# Substitutions in a minibinder against CheW

Target, the chemotaxis protein CheW from Gammaproteobacteria: MRTNGIVYRINNTLCATVTSEVSEVIQNAKAQSVPLTRPWLSGVIHVRGSIIPVTDFEAFINEQKGSAPEQVAPVPNDRSSNAIIIFNQDNWAYGIKISHILGLQNFEIDEIPDDVVLPNNLSDLREIVTGTATIYGEKAYLLSLPKLTNIRAFMQPHHF

Starting binder, 85 residues: MTKKEKSIEKFEEFIEMVEEYIDDYDDDDDDDEQEEELDEIEAFAKENGILPFFFILDLPRYSKEEMKATLDIFKKVLDDALQQQ

Folding the sequences together gives this model.
């Protein structure tokens, strides 16, 4: 089956999310940090009368793996490489900050076997992986961002 | 009023509801009344699409100072939105 999706990278892994699951993409927005929250919660932004939580997706994934943060110099935040993907679930809006969005693509969805070995980046995110595709001649993993709300850690950004 | 202005007005109303909750919050009070007040704030926020639900659910775990500091961040976000008219 062919569909349209937003294509992005998480670390070195090519990913996509179907456009039907995306409410909006906002570029160059800065989140306001909130006290007593995990480092992966960038903070909150205002969008048309709503305050929306913004998760740094790479930081969230790295914390779930229990890995020490990689000592990678941050890419300067002076370009359109940073974007926030907004999705809705159960009448709440959520923002996912992605540092490397590649754009919109049309692709064919392949099924993913239950026993497939996921890339290390996605090993803790099997719940949200819904399939694969070939995009730009590279294997990409389809992520259903609304399914993040089934992950308890994602829904508990405070560190009381 | 524009649609943006109506949304900001609802956000201001939400801030007032949370301010009253903070002012009335007491560790020794009947938790049923405080929980009912949070339910009203959550319903208002959900109806108007204002705030992430996890913040509302965690309010009782904050100190009053932390609640006020967090609310000040929301007010700053609102003030920035008003300047972007």
């Amino acid at each position: 089956m062919r569909t349209n999706g937003i294509v992005y990278r998480i670390n070195n892994t090519l990913c996509a999310t179907v456009t039907s699951e995306v409410s909006e993409v906002i570029q160059n927005a800065k989140a306001q940090s909130v006290p007593l929250t995990r480092p992966w919660l960038s903070g909150v932004i205002h969008v048309r009368g709503s305050i929306i939580p913004v998760t740094d997706f790479e930081a969230f994934i790295n914390e779930q793996k229990g890995s020490a943060p990689e000592q990678v110099a941050p890419v300067p935040n002076d370009r359109s490489s940073n974007a926030i993907i907004i999705f809705n679930q159960d009448n709440w809006a959520y923002g996912i900050k992605i540092s490397h969005i590649l754009g919109l693509q049309n692709f064919e969805i392949d099924e993913i076997p239950d026993d497939v070995v996921l890339p290390n980046n996605l090993s803790d995110l099997r719940e949200i992986v819904t399939g694969t595709a070939t995009i730009y001649g590279e294997k990409a993993y389809l992520l259903s961002l609304p399914k993040l709300t089934n992950i308890r850690a994602f829904m508990q950004p405070h560190h009381f | 009023m524009t649609k943006k202005e109506k949304s900001i007005e609802k956000f201001e109303e939400f801030i007032e509801m949370v301010e009253e909750y903070i002012d009335d919050y007491d560790d020794d009070d009947d938790d049923d009344e405080q929980e009912e007040e949070l339910d009203e704030i959550e319903a208002f926020a959900k109806e108007n699409g204002i705030l992430p639900f996890f913040f509302i659910l965690d309010l009782p775990r904050y100190s009053k100072e932390e609640m006020k500091a967090t609310l000040d961040i929301f007010k700053k976000v609102l003030d920035d939105a008003l300047q972007q008219q």

The site on CheW combines strand residues, including V44, H46, I51, P53, W92 and Y94, with the loop from Q32 to L36 and the C-terminal stretch from M155 to F160. The starting binder meets this largely hydrophobic surface mainly through helices 3 and 4. All structures and binding outcomes here are computed predictions, not measurements. Each mutant is built on, and compared with, the incumbent, meaning the best design so far.

## 1. Y62E+T70V+F74D

Once Y62E+T70V+F74D is introduced, the design is predicted to become a weaker binder. In the incumbent, binder F74 rests on target V44, while binder Y62 and T70 only graze CheW. The mutant cannot be placed reliably, so its contacts are unknown. Putting a charged aspartate against a valine is a plausible cause, although the three substitutions are not separated. None is kept.

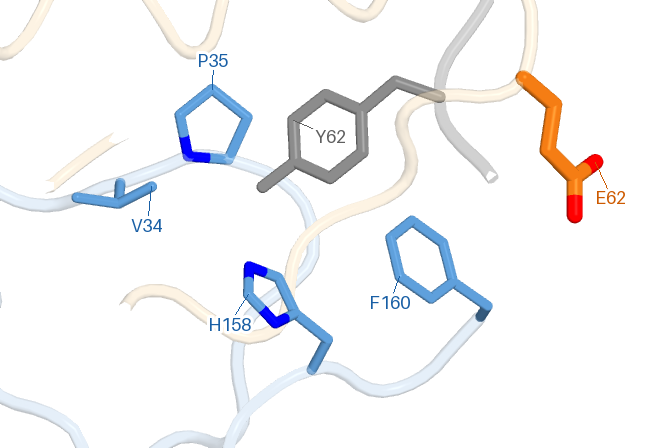
Y62E, with the old side chain in gray, the new one in orange, and target V34, P35, H158 and F160 in blue. In every panel, a dashed line is a polar contact in that particular model; the description keeps to bonds found in a majority of the models.

## 2. V77A

Predicted binding after V77A is weaker. Binder V77, on helix 4, nestles among target Q32, I45, H46 and I51, and with alanine no dependable binding mode emerges. Losing two methyl groups probably leaves this patch underfilled. The valine stays.

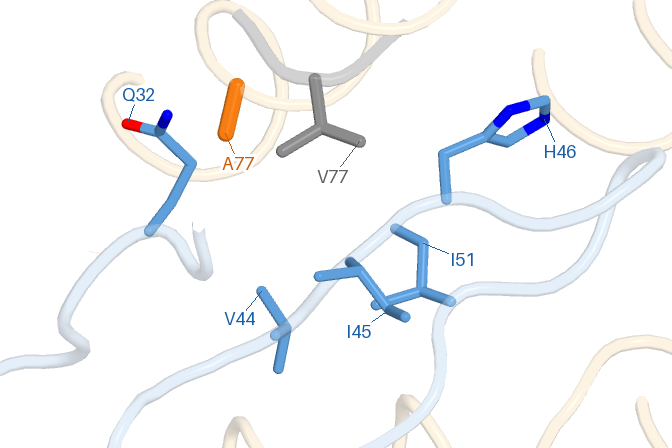
V77A beside target Q32, V44, I45, H46 and I51.

## 3. D58M+T70L+V77Q

D58M+T70L+V77Q probably impairs binding, according to the prediction. Methionine cannot reproduce the hydrogen bond from binder D58 to target H158, and glutamine brings a longer, polar side chain to the spot V77 fills beside target I51. Either could hurt, but the modelled complex is too uncertain to show new contacts, including any for binder L70. The starting design remains the incumbent.

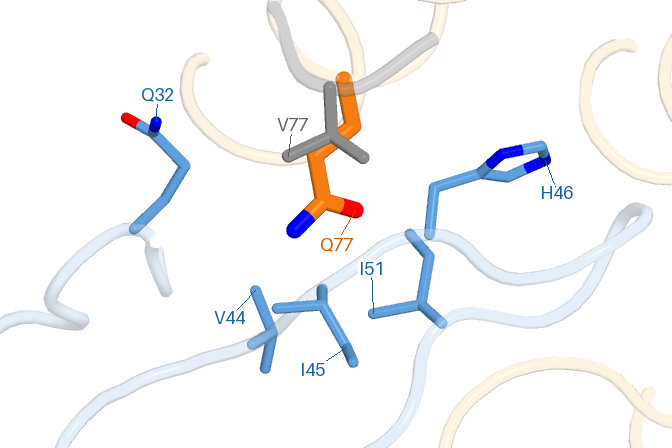
V77Q with target Q32, V44, I45, H46 and I51.

## 4. S7N+L59G+T70I

If S7N+L59G+T70I is tested, it is expected to come out far ahead of the incumbent. On helix 1, binder S7 only brushes target R48 and G49. The longer asparagine lies against G49 and hydrogen bonds to target S50 and the R48 backbone. On helix 4, isoleucine turns the faint contact of binder T70 into hydrophobic packing with target V34. Binder loop position 59 has no lasting contact before or after.

The binder also repositions, bringing its L51 onto target W92 and Y94 and its F54 onto target L41, while its I73 leaves target P35. The gain belongs to the set, and all three substitutions are carried forward.

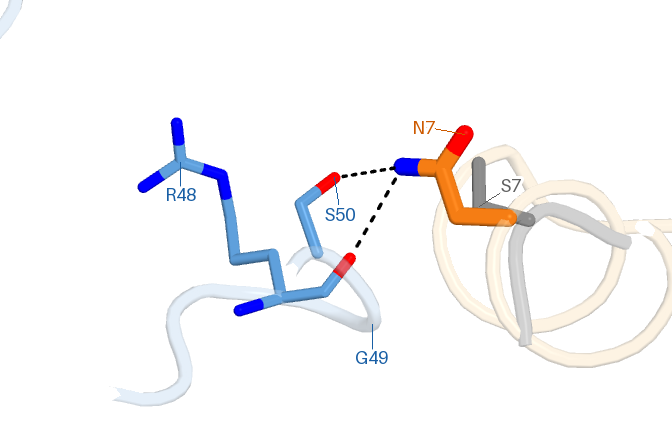
S7N next to target R48, G49 and S50.

## 5. A81L

As a result of A81L, predicted affinity decreases sharply. Binder A81, late in helix 4, sits against target H46, and the leucine mutant finds no convincing placement. The likely reason is that the helix passes too close to the target here to admit a bulky, branched side chain. Alanine is retained.

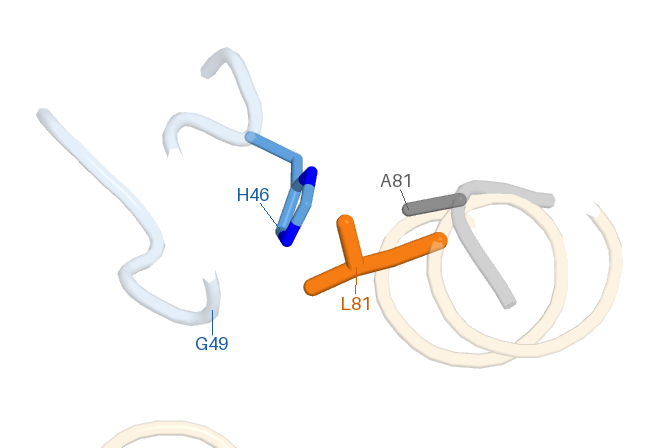
A81L near target H46 and G49.

## 6. I8Y+L51V+I73N

The I8Y+L51V+I73N mutant is compared with the incumbent, and its computed binding is far worse. Binder I8 lies on target G49, whereas tyrosine only skims target H46. Binder L51 spans target P53, W92 and Y94, but the shorter valine reaches just P53. At binder position 73, asparagine trades contact with target Q32 for packing and a backbone hydrogen bond at target P35.

The binder moves, gaining hydrogen bonds from its backbone to target W92 and losing the one from its N7 to target S50. The new polar contacts apparently do not repay the lost packing, and the mutant is dropped.

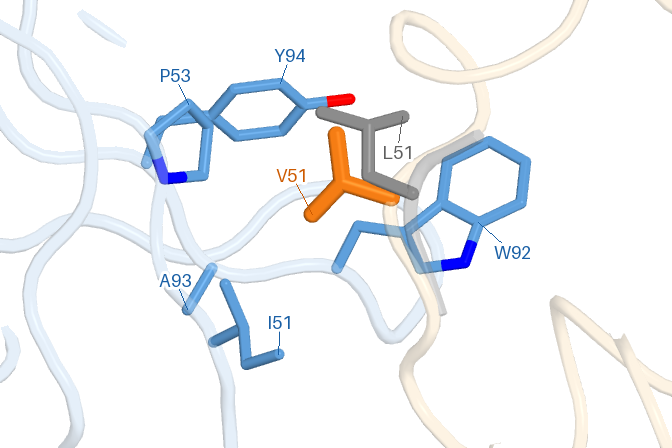
L51V among target I51, P53, W92, A93 and Y94.

## 7. K4E

Once K4E is introduced, the design becomes a tighter binder in the prediction. Both lysine and glutamate at this helix 1 position lie against target R48. No salt bridge is seen, but replacing a positive charge with a negative one beside an arginine plausibly relieves repulsion. K4E joins the incumbent, even though binder F54 loses contact with target P157.

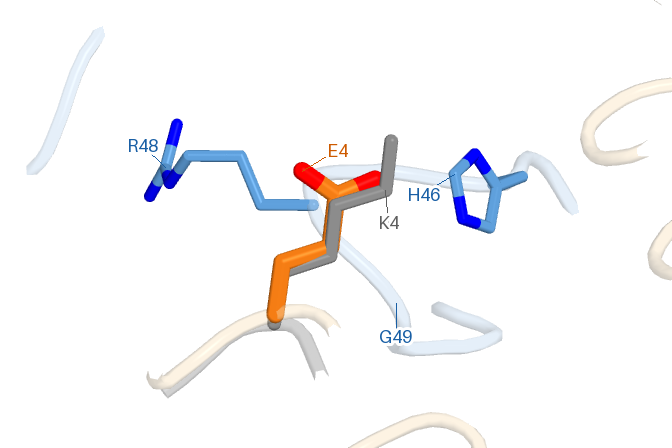
K4E alongside target H46, R48 and G49.

## 8. I50L+P52F+F55N+P60K

Modelled binding after I50L+P52F+F55N+P60K is stronger. On helix 3, binder P52 contacts only target W92, whereas phenylalanine reaches into a hydrophobic patch formed by target L41, P53, Y94, F154, M155 and P157. Binder N55 hydrogen bonds to the target M155 backbone, where F55 has no stable partner. Binder L50 leans on target W92 in place of the backbone hydrogen bond made by I50, and binder K60 gives up the proline's contact with target F160.

As the binder resettles, its E4 and N7 leave target R48 for G49 and W92 respectively, and its L50 is joined at the interface by a new contact from I8 to target I51. Burying the F52 ring is an attractive explanation, but no mutant isolates it. All four substitutions are kept.

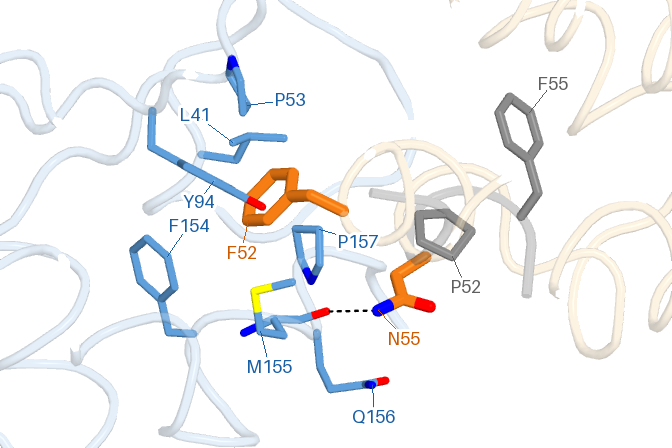
P52F and F55N with target L41, P53, Y94, F154, M155 and P157.

## 9. E4N+L50G+N55T+D80N

E4N+L50G+N55T+D80N is predicted to impair binding severely. Binder position 4 loses its contact with target G49, and threonine at 55 lacks the hydrogen bond to the target M155 backbone. Glycine at 50 removes the leucine that covers target W92 and may also loosen helix 3. Binder position 80 loses a marginal contact with target H46.

The binder shifts, separating its F11 from target W92 and its F52 from target L41. Several losses probably add up, and the incumbent stands.

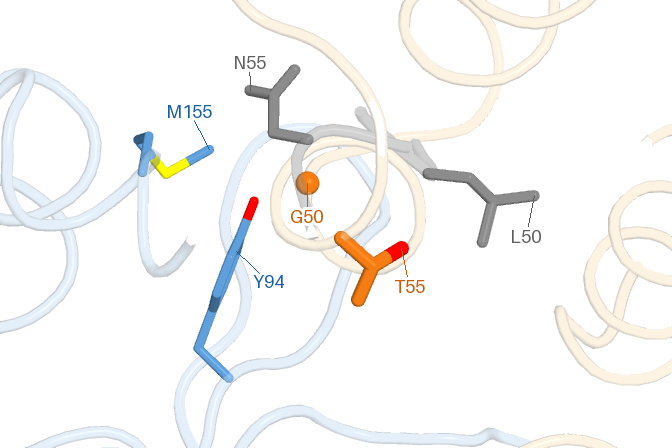
N55T and L50G near target Y94 and M155.

## 10. D24K+D58N+Y62K

If tested, D24K+D58N+Y62K is expected to come out about level with the incumbent. Binder positions 24 and 58 do not engage CheW in either design. Binder Y62 touches target L36 and H158 and hydrogen bonds to the L36 and H159 backbones, while lysine keeps only the packing against L36. New hydrogen bonds from binder G59 and K60 to target H158 and F160 may compensate. The substitutions are not adopted.

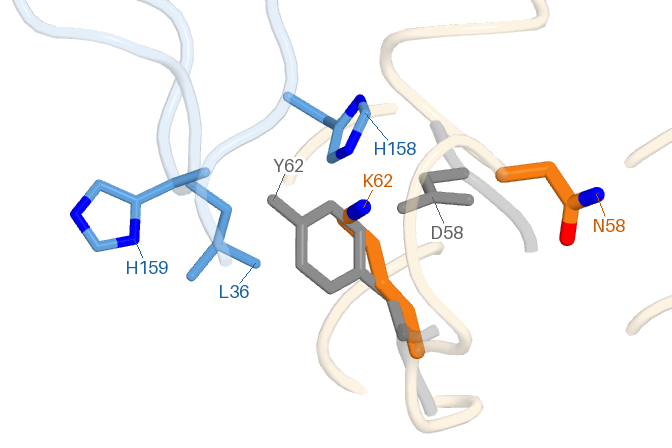
Y62K and D58N with target L36, H158 and H159.

## 11. I70T

As a result of I70T, computed affinity decreases. Binder I70 covers target V34, P35 and L36, whereas the smaller, more polar threonine reaches only V34. More distant contacts slip too, including binder F52 with target F154. This reversion isolates one substitution from mutant 4 and suggests that the nonpolar target loop prefers a hydrophobic partner. Isoleucine stays.

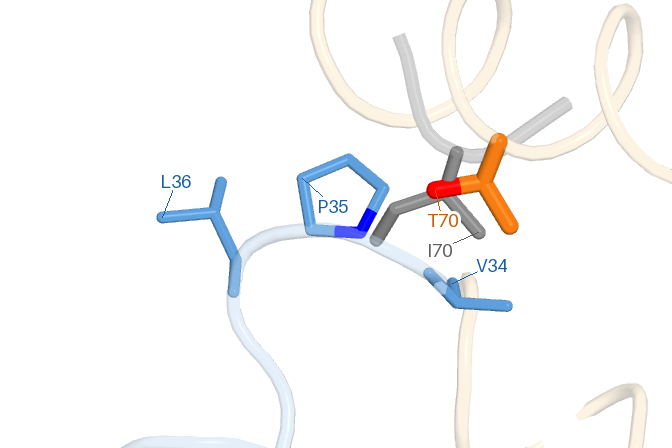
I70T against target V34, P35 and L36.

## 12. D58N+Y62K+K75Q

Set against the incumbent, the D58N+Y62K+K75Q mutant has roughly equivalent predicted binding. Binder K62 again keeps contact with target L36 without the tyrosine's hydrogen bonds, and binder positions 58 and 75 have no persistent partner. Binder K60 replaces R61 against target F160. Together with mutant 10, this suggests that the Y62 hydrogen bonds are dispensable. The incumbent is unchanged.

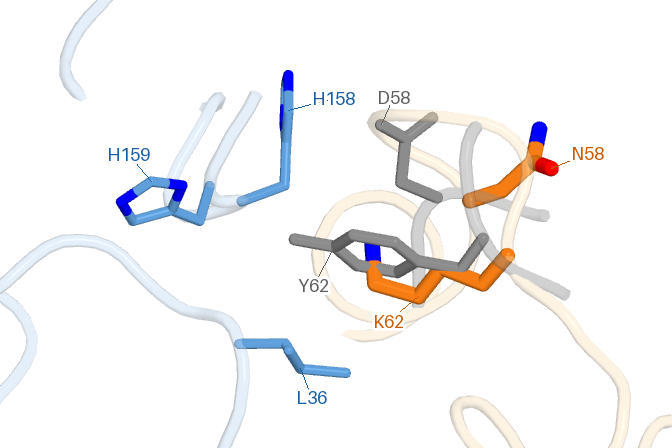
Y62K and D58N beside target L36, H158 and H159.

## 13. I8L+D58F+F74L

Once I8L+D58F+F74L is introduced, the binder is predicted to bind more tightly. Binder L8 meets target G49 and I51 just as isoleucine does, and position 58 still has no settled contact. At binder position 74, leucine rests on target V44, whereas the incumbent's phenylalanine lies on V34.

Elsewhere, binder E4 returns to target R48, and binder G59 and K60 hydrogen bond to target H158 and F160, while binder I70 loses target V34. These mixed changes do not single out a cause. All three substitutions are carried forward.

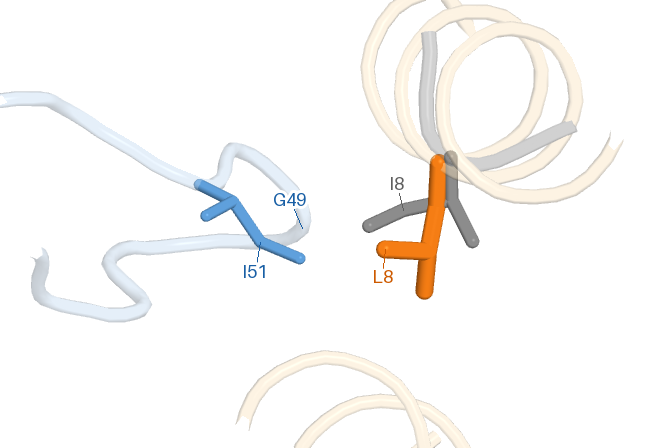
I8L next to target G49 and I51.

## 14. I56W+K60L+V77E

Predicted binding after I56W+K60L+V77E is much weaker. Binder I56 contacts target L41 and P157. Tryptophan loses L41 but spreads over target V34, P35 and T37, with hydrogen bonds to the P35 and L36 backbones. Binder L60 still lies against target H158 and F160, without the lysine's hydrogen bond.

Binder E77 places a carboxylate against hydrophobic target V44 and I51. The cost of burying that charge would fit the other results at position 77, although the accompanying substitutions may contribute. The mutant is discarded.

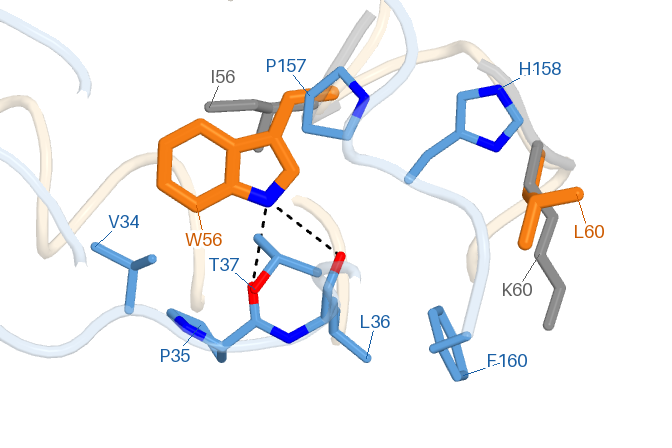
I56W and K60L with target V34, P35, L36, T37, P157, H158 and F160.

## 15. E19Q+I41T+L51M

E19Q+I41T+L51M probably makes little difference to modelled binding. Binder positions 19 and 41, on helices 1 and 2, make no sustained contact with CheW. In this incumbent, binder L51 only grazes target M155, and methionine does the same. The interface appears undisturbed, and the substitutions are not kept.

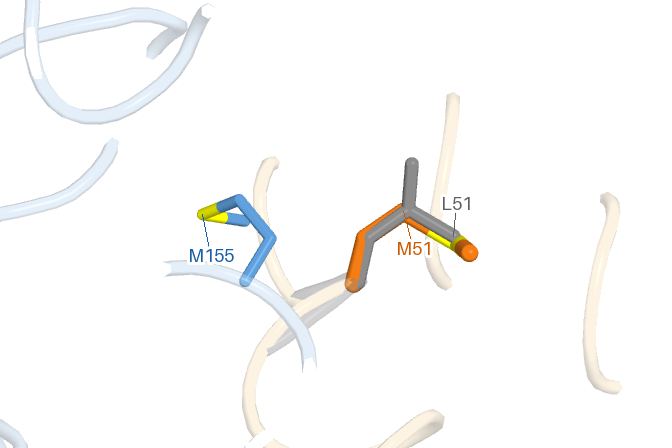
L51M near target M155.

## The resulting design and what CheW favors

The best design carries K4E+S7N+I8L+I50L+P52F+F55N+D58F+L59G+P60K+T70I+F74L. It is predicted to bind far better than the start, with a confidently modelled interface.

Final binder: MTKEEKNLEKFEEFIEMVEEYIDDYDDDDDDDEQEEELDEIEAFAKENGLLFFFNILFGKRYSKEEMKAILDILKKVLDDALQQQ

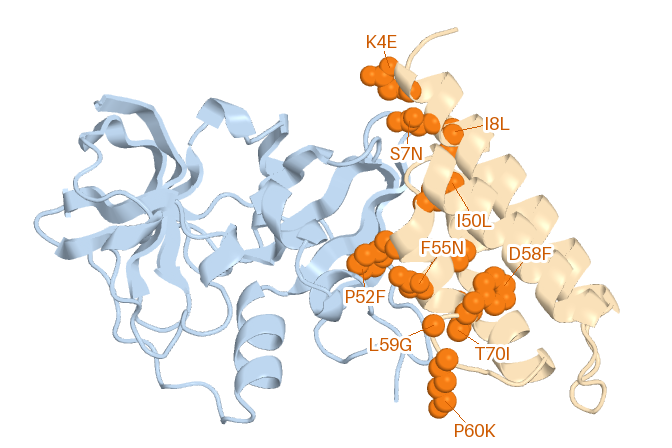
The whole final complex, with CheW in pale blue, the binder in pale orange and side chains that differ from the start as orange spheres.

The predictions favor a broad hydrophobic face on the binder. On helix 3, aromatic F52 and F53, flanked by aliphatic L50 and I56, cover the target surface around L41, P53, W92, Y94 and P157. On helix 1, L8 and F11 meet target I51. Helix 4 has the clearest support from single substitutions: isoleucine at 70 against the target P35 loop, valine at 77 against target V44 and I51, and a small alanine at 81 against target H46. Nonpolar L74 completes that face.

Around the edge, the predictions prefer glutamate to lysine at binder position 4, near target R48. Hydrogen bonds from binder N55, G59 and K60 to the target's C-terminal stretch accompany improved designs, although their separate worth is unknown.

The changes to avoid are shrinking binder V77, enlarging A81 and returning I70 to threonine. Evidence from combined substitutions also argues against polar or charged side chains at binder positions 74 and 77, and against glycine at 50.